A binder for this site on RbsR, a transcriptional repressor from Enterobacteriaceae, has to satisfy two kinds of chemistry at once: the backbone of a β-strand needs hydrogen-bond partners, and the nonpolar side chains around it need cover from water. All structures and binding effects here are computed estimates that await experimental testing.

Target sequence: MTSDFEFGGGFSAMQQLLALPQRPQAVFVGNDAMAVGAYQALYQAGLQIPQDMALVGYDDIELARYMTPPLTTIHQPKDELGELAIDVLIHRMADPQQIQQRVQLTPELVVRGSA

Starting binder: HRRFRARFDDDDDFTVAVIDAEKLGNYEDFEEEMREEFKEEGIDPDDVEVRYDPDYGVFVIHFRNRDDIEKVARIAARVIRRFKRRRRRQ

In silico complex, binder last:
């Protein structure tokens, strides 16, 4: 399961970043599960989020709201896109001359406590 | 809600790292797509640099204009999302 590798991967990657000669001021973590591991690495190093290092995750999973501090992350409205796509198809089938709607979805930055 | 840029007021330059670079796949494509997005958003190519650090397996984004912090974050999110979608197709 990818979540098991993601927790450990986030921990290891953060340890590597902490070993850099010049530590980054902020880190984008590839997904929120990796952010959980990154949090633990920062905690073990005695560092505070966001004061010593800001973190931004990706996916906006439910856990992001309950991390300490709550995780700033990227929300992708996948469910809305799927439902809207189905609705557009239904309307096109009912009215074949209807101009196809183009739905533009952009990732949304959900600001919480980690950044 | 807290603004993202609150952590970046100490220096003229900011450095941001992207973890999970090896899971994103082709790092040269990632660097190129980040640069293309920066151009599209009007960020001066002399004010931003993206490179892969092979010693640590991370992408490092270095930028001079702190007013671009939110643009950089949104661009990174878009490019990361594109790369994650490509890997799922494999």
């Amino acid at each position: 399961m990818t979540s098991d590798f993601e927790f450990g991967g986030g921990f290891s990657a953060m340890q590597q970043l902490l070993a850099l000669p010049q530590r980054p001021q902020a880190v984008f973590v590839g997904n929120d599960a990796m952010a959980v591991g990154a949090y633990q690495a920062l905690y073990q190093a005695g560092l505070q989020i966001p004061q010593d290092m800001a973190l931004v995750g990706y996916d906006d999973i439910e856990l992001a709201r309950y991390m300490t501090p709550p995780l700033t992350t990227i929300h992708q409205p996948k469910d809305e896109l799927g439902e809207l796509a189905i609705d557009v198809l239904i309307h096109r089938m009912a009215d074949p001359q209807q101009i196809q709607q183009r739905v533009q979805l952009t990732p949304e930055l959900v600001v919480r406590g980690s950044a | 809600h807290r603004r993202f840029r609150a952590r970046f007021d100490d220096d003229d330059d900011f450095t941001v790292a992207v973890i999970d670079a090896e899971k994103l796949g082709n790092y040269e494509d990632f660097e190129e797509e980040m640069r293309e997005e920066f151009k599209e958003e009007g960020i001066d190519p002399d004010d931003v640099e993206v490179r892969y650090d092979p010693d640590y397996g991370v992408f490092v984004i270095h930028f001079r204009n702190r007013d671009d912090i939110e643009k950089v974050a949104r661009i990174a999110a878009r490019v990361i999302r594109r790369f994650k979608r490509r890997r799922r197709r494999q």

The binder's first strand pairs with target Q25, A26 and F28, while its second helix lies over target F28, Y58 and I74. Substitutions are always in the binder, and each design is compared with the template, the best so far.

The first design combines R7W, F8L and A17K. Binder R7 and F8 have no steady contacts, whereas A17 touches target L17 and P24 and pairs with the target strand. By the model, this design is less likely to bind. No reliable pose emerges, perhaps because lysine is too long and charged for that nonpolar spot.

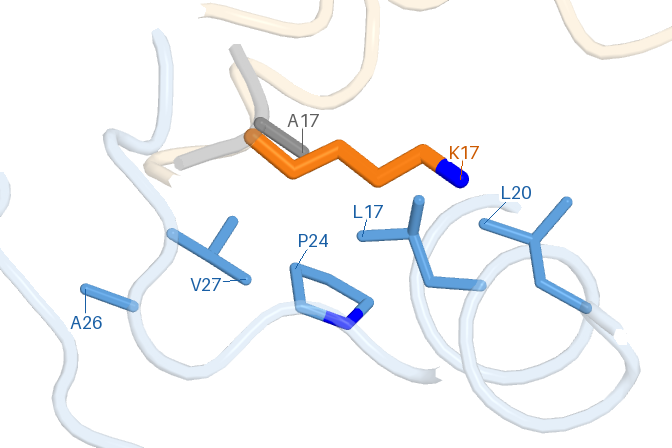
A17K near target L17, P24 and A26, with the old side chain gray, the new one orange and target residues blue. Dashes in these pictures mark polar contacts in a single prediction; only those that persist from model to model count as bonds in the text.

R7V comes with Y56I, which replaces a tyrosine resting on target Q16 and L20. The predicted chance of binding is about the same. In a shifted pose, V7 grazes target Q25, and I56 keeps the tyrosine's partners while taking over target L17 from binder V58. An aliphatic side chain apparently serves here too.

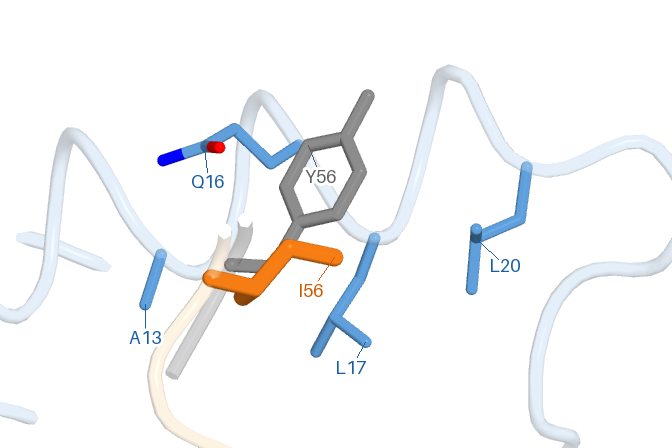
Y56I beside target Q16, L17 and L20.

Next come T15F, R81Q and R85N. Binder T15 touches target P24 and hydrogen-bonds to Q25, binder R81 lies against target Y58, and R85 has no steady partner. The model finds binding about as likely as before. The pose moves: F15 keeps target P24 and the backbone pairing, while Q81 only brushes target E80. Preserved pairing may cushion the lost contacts.

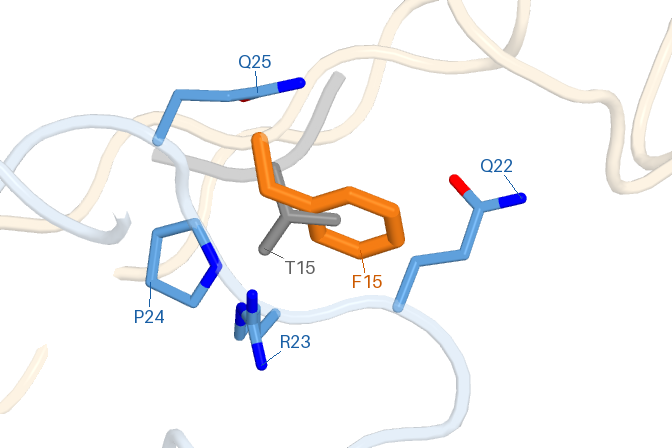
T15F beside target Q22, P24 and Q25.

R2Q, D53E and R88I change residues with no lasting hold on the target. Modelled binding is essentially unchanged. The replacements make no steady contacts either, which probably explains the indifference.

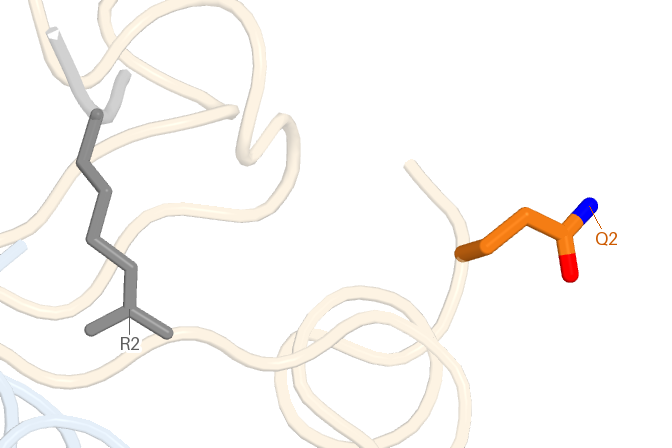
R2Q, with no target residue close enough to draw.

I19K is paired with A76V. Binder I19 nestles among target A13, M14, L17, V27 and V29, and binder A76 sits against target F28. Binding becomes less likely in the model, and no dependable pose remains. Burying a lysine is a plausible cost, though valine could also crowd target F28.

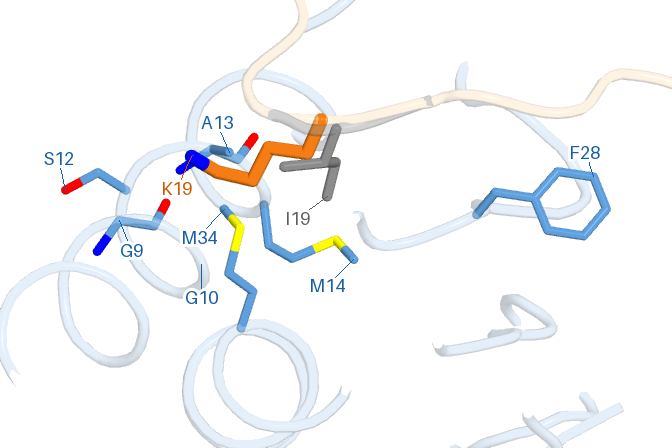
I19K near target A13, M14 and F28.

R7Y and I19Q alter the free loop arginine and the same enclosed isoleucine. The result is less likely to bind, by the model. It has no convincing pose; glutamine is neutral, but its amide may lack partners in that nonpolar pocket.

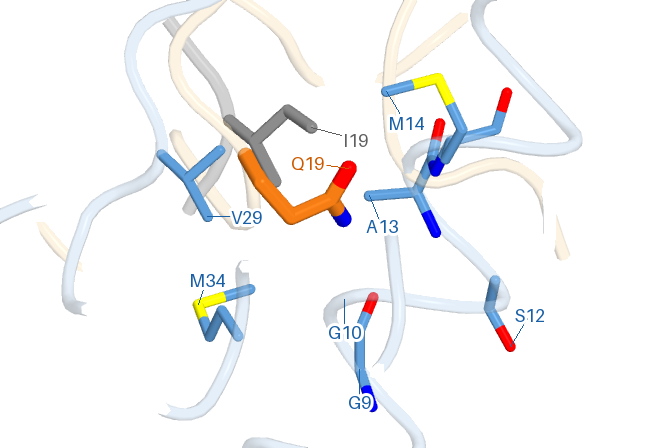
I19Q near target A13, M14 and V29.

V16T and V58S put hydroxyls in place of valines, the first touching target A26 and F28, the second target L17. The predicted likelihood of binding holds level. T16 assumes the contacts that binder A17 had, suggesting that the strand slips by one residue, and S58 skims target M34. Binder T15 loses its contacts, but new ones from D12, D13 and F14 to target Q22 and Q25 may compensate.

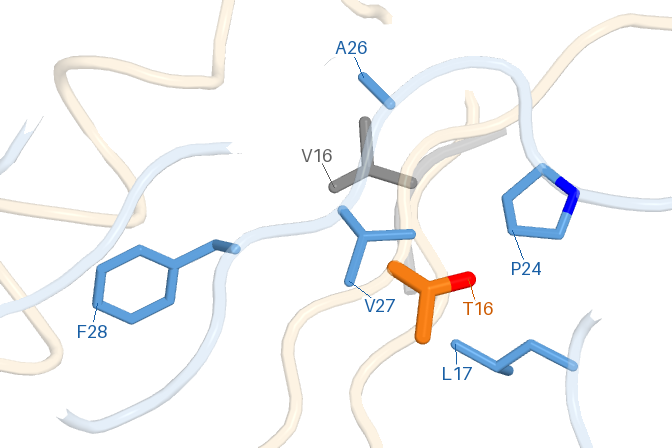
V16T beside target L17, P24, A26 and F28.

I19D and Y56F change the pocket isoleucine and the tyrosine on target Q16 and L20. The model rates this pair less likely to bind and cannot place the binder confidently. Since position 56 has already accepted isoleucine, a buried carboxylate at 19 is the stronger suspect.

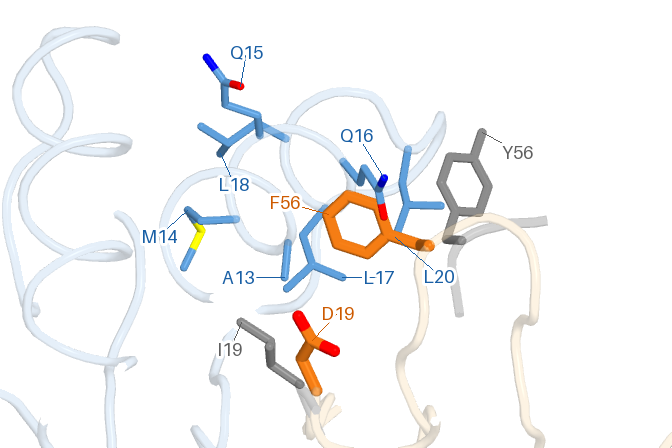
I19D and Y56F near target A13, M14, Q16 and L17.

R7H accompanies A17L, which enlarges the alanine facing target L17 and P24. The computed chance of binding falls. No settled pose appears. Leucine is nonpolar, so the trouble may be size, with too little room between the paired strand and those residues.

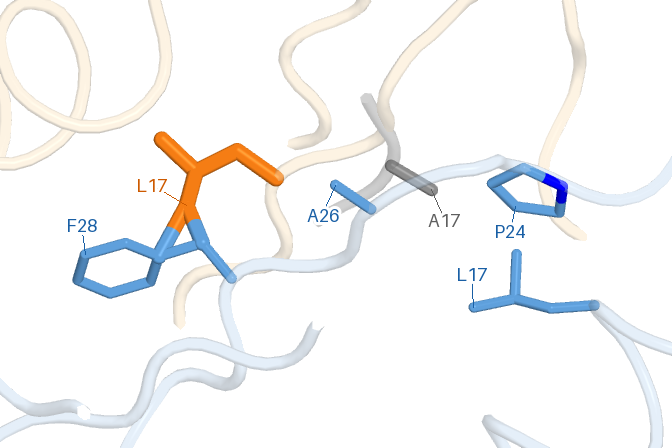
A17L beside target L17, P24 and A26.

R7M and V16R replace the unengaged arginine and the valine on target A26 and F28. This design is predicted to be less likely to bind. Its pose is uncertain, and a long, charged arginine may fit poorly where the compact threonine was tolerated.

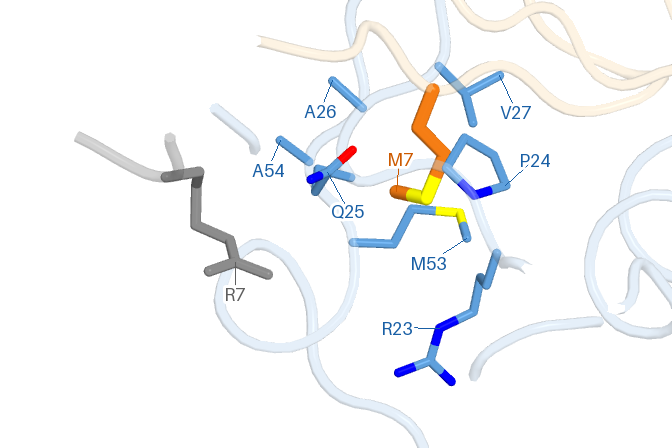
R7M near target Q25, A26 and A54.

F14Y, V18Q and D20P come together. Binder F14 grazes target Q25, V18 rests on target F28, and D20 on target M34. Binding is less likely, according to the model, which gives no trustworthy pose. Glutamine may cover the aromatic ring poorly, or proline may distort the backbone just past the strand.

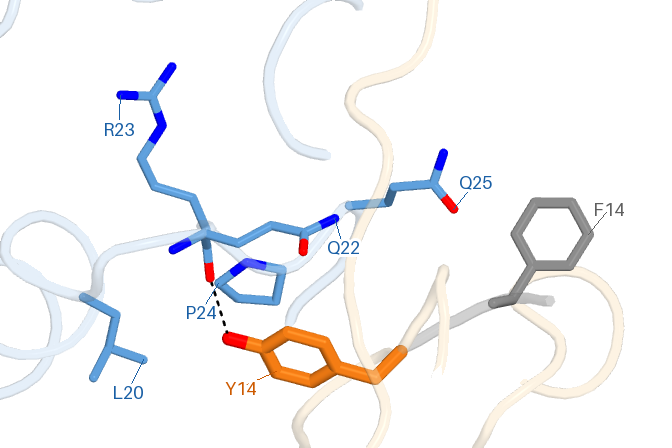
F14Y beside target Q22, P24 and Q25.

V58T and R81T replace the valine on target L17 and the arginine on target Y58. By the model, the design is more likely to bind, and it becomes the template. The pose adjusts, leaving T58 barely in reach of target L17, while T81 hydrogen-bonds to target Y58 and packs against it and P107. A short side chain may seat the helix better than arginine or glutamine, though neither substitution is tested alone.

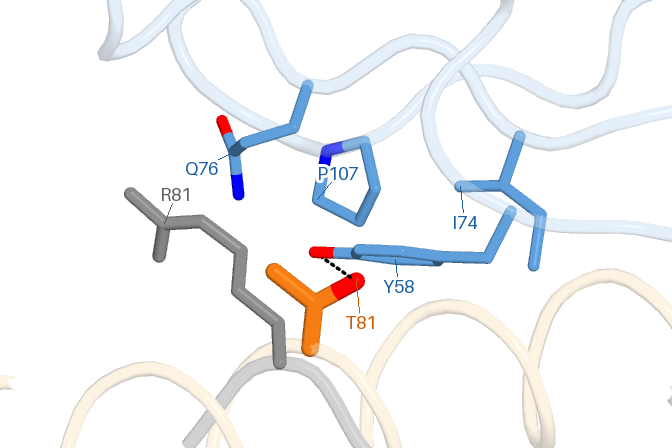
R81T among target Y58, I74, Q76 and P107.

On this template, A17L is combined with K23E. Binder A17 touches target P24 and pairs with A26 and F28; binder K23 has no steady contact. The model makes binding far less likely. Again no reliable pose forms, and the repeat with a different companion strengthens the inference that position 17 lacks room.

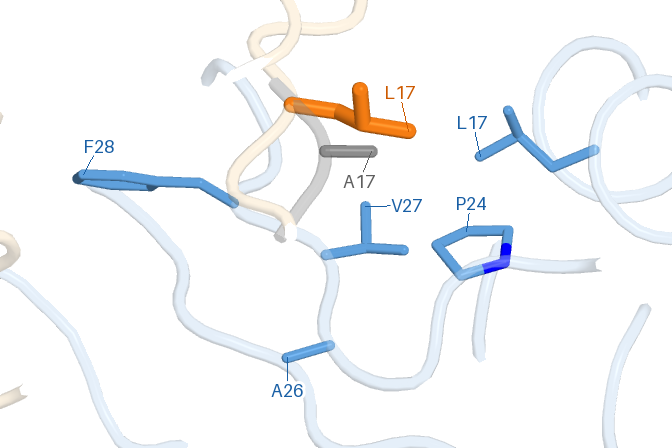
A17L beside target L17, P24 and F28.

F4P and K84V change an unengaged phenylalanine and a lysine that lies on target Y58 and hydrogen-bonds to the backbone of G30. The design is less likely to bind in the calculation. V84 keeps target Y58 but cannot donate that bond. Binder I19 pairs with target G30 in the shifted pose, apparently without making up the loss, and proline may also contribute.

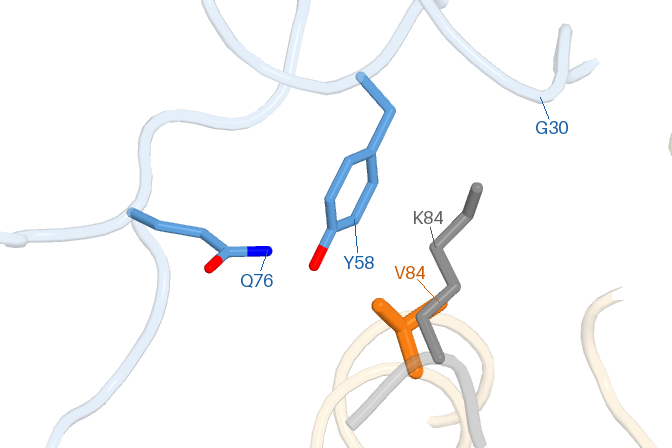
K84V beside target G30, Y58 and Q76.

D9G and D68L remove aspartates with no steady contacts, while I19V trims the isoleucine now touching target L17, V27 and V29. Binding is predicted to be more likely, and all three carry forward. V19 retains target L17, V29 and the backbone bond to F28, staying nonpolar where lysine, glutamine and aspartate did not. G9 and L68 stay off the target, so the contacts do not explain the gain.

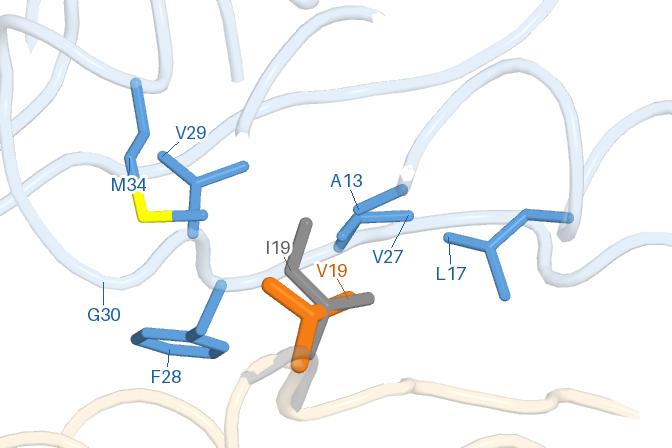
I19V among target L17, V27, F28 and V29.

R3M and A6H alter loop residues that barely reach target V111 and A54, respectively. The model judges this design more likely to bind, making it the template. M3 packs against target L109, V111 and A115, while H6 touches target P50 and Q51 and hydrogen-bonds to the P50 backbone. Binder H1 also gains target V111, and binder F4 gains target A26 and A54. Together the substitutions seem to anchor the N-terminal loop, with methionine suiting a nonpolar patch better than arginine.

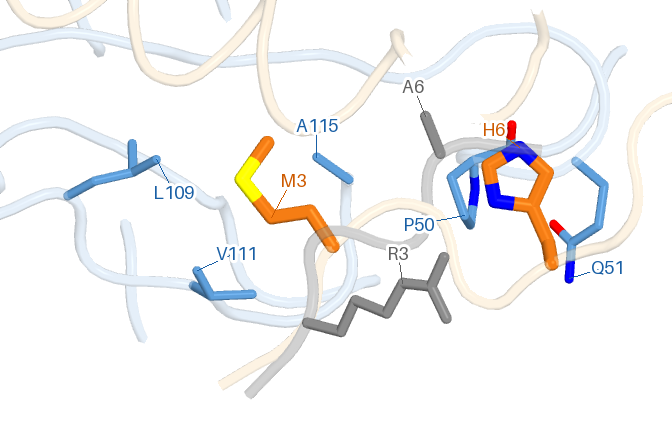
R3M and A6H beside target P50, Q51, L109, V111 and A115.

F14R and A21G replace a phenylalanine packed on target Q25 and an alanine without steady contacts. The modelled likelihood of binding drops sharply. R14 makes a backbone hydrogen bond with target Q25, but the pose shifts, binder H1 loses target V111, and binder M3 loses target L109 and V111. The phenylalanine may have helped hold that loop in place, though glycine's flexibility could matter too.

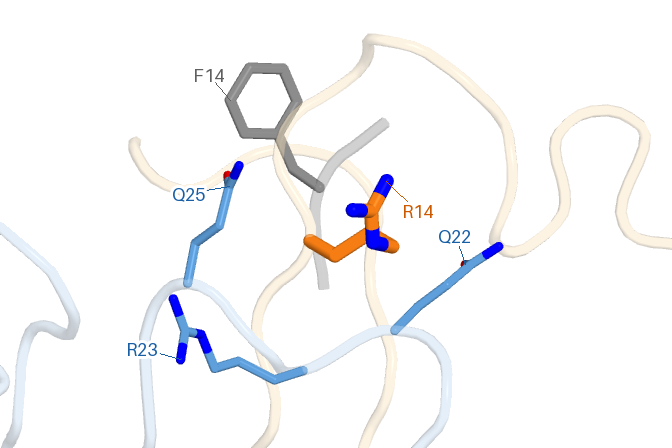
F14R beside target Q22, R23 and Q25.

The best design carries R3M, A6H, D9G, I19V, V58T, D68L and R81T. By the model it is far more likely to bind than the start, with a confidently predicted interface.

Final binder: HRMFRHRFGDDDDFTVAVVDAEKLGNYEDFEEEMREEFKEEGIDPDDVEVRYDPDYGTFVIHFRNRDLIEKVARIAARVITRFKRRRRRQ

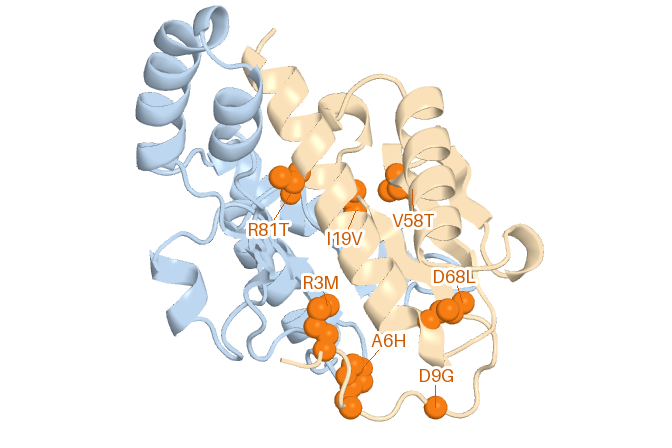
The final complex, with the target pale blue, the binder pale orange and side chains that differ from the start as orange spheres.

The predictions favor a binder whose residues 15 to 19 pair with the target backbone at Q25, A26 and F28. They favor a tiny side chain at binder 17, compact ones at 16 and 18, and a branched nonpolar one at 19 against target L17 and V29. Binder A73, A76 and I80 complete the cover over target F28.

Around this core, the preferred design has threonine at binder 81 against target P107; its hydrogen bond to target Y58 does not persist in the final structure. Lysine at binder 84 reaches the target G30 backbone, and binder R85 hydrogen-bonds to target Q76 and L105. At the other end, the model favors methionine at binder 3 on target L109, V111 and A115, histidine at 6 by target P50, and phenylalanine at 14 on target Q25.

The predictions argue against bulk at binder 17, polar or charged groups at 19, arginine at 14 or 16, and removing the donor at 84. Each of these was tried alongside other substitutions, so the warnings are inferences, best supported at 17 and 19.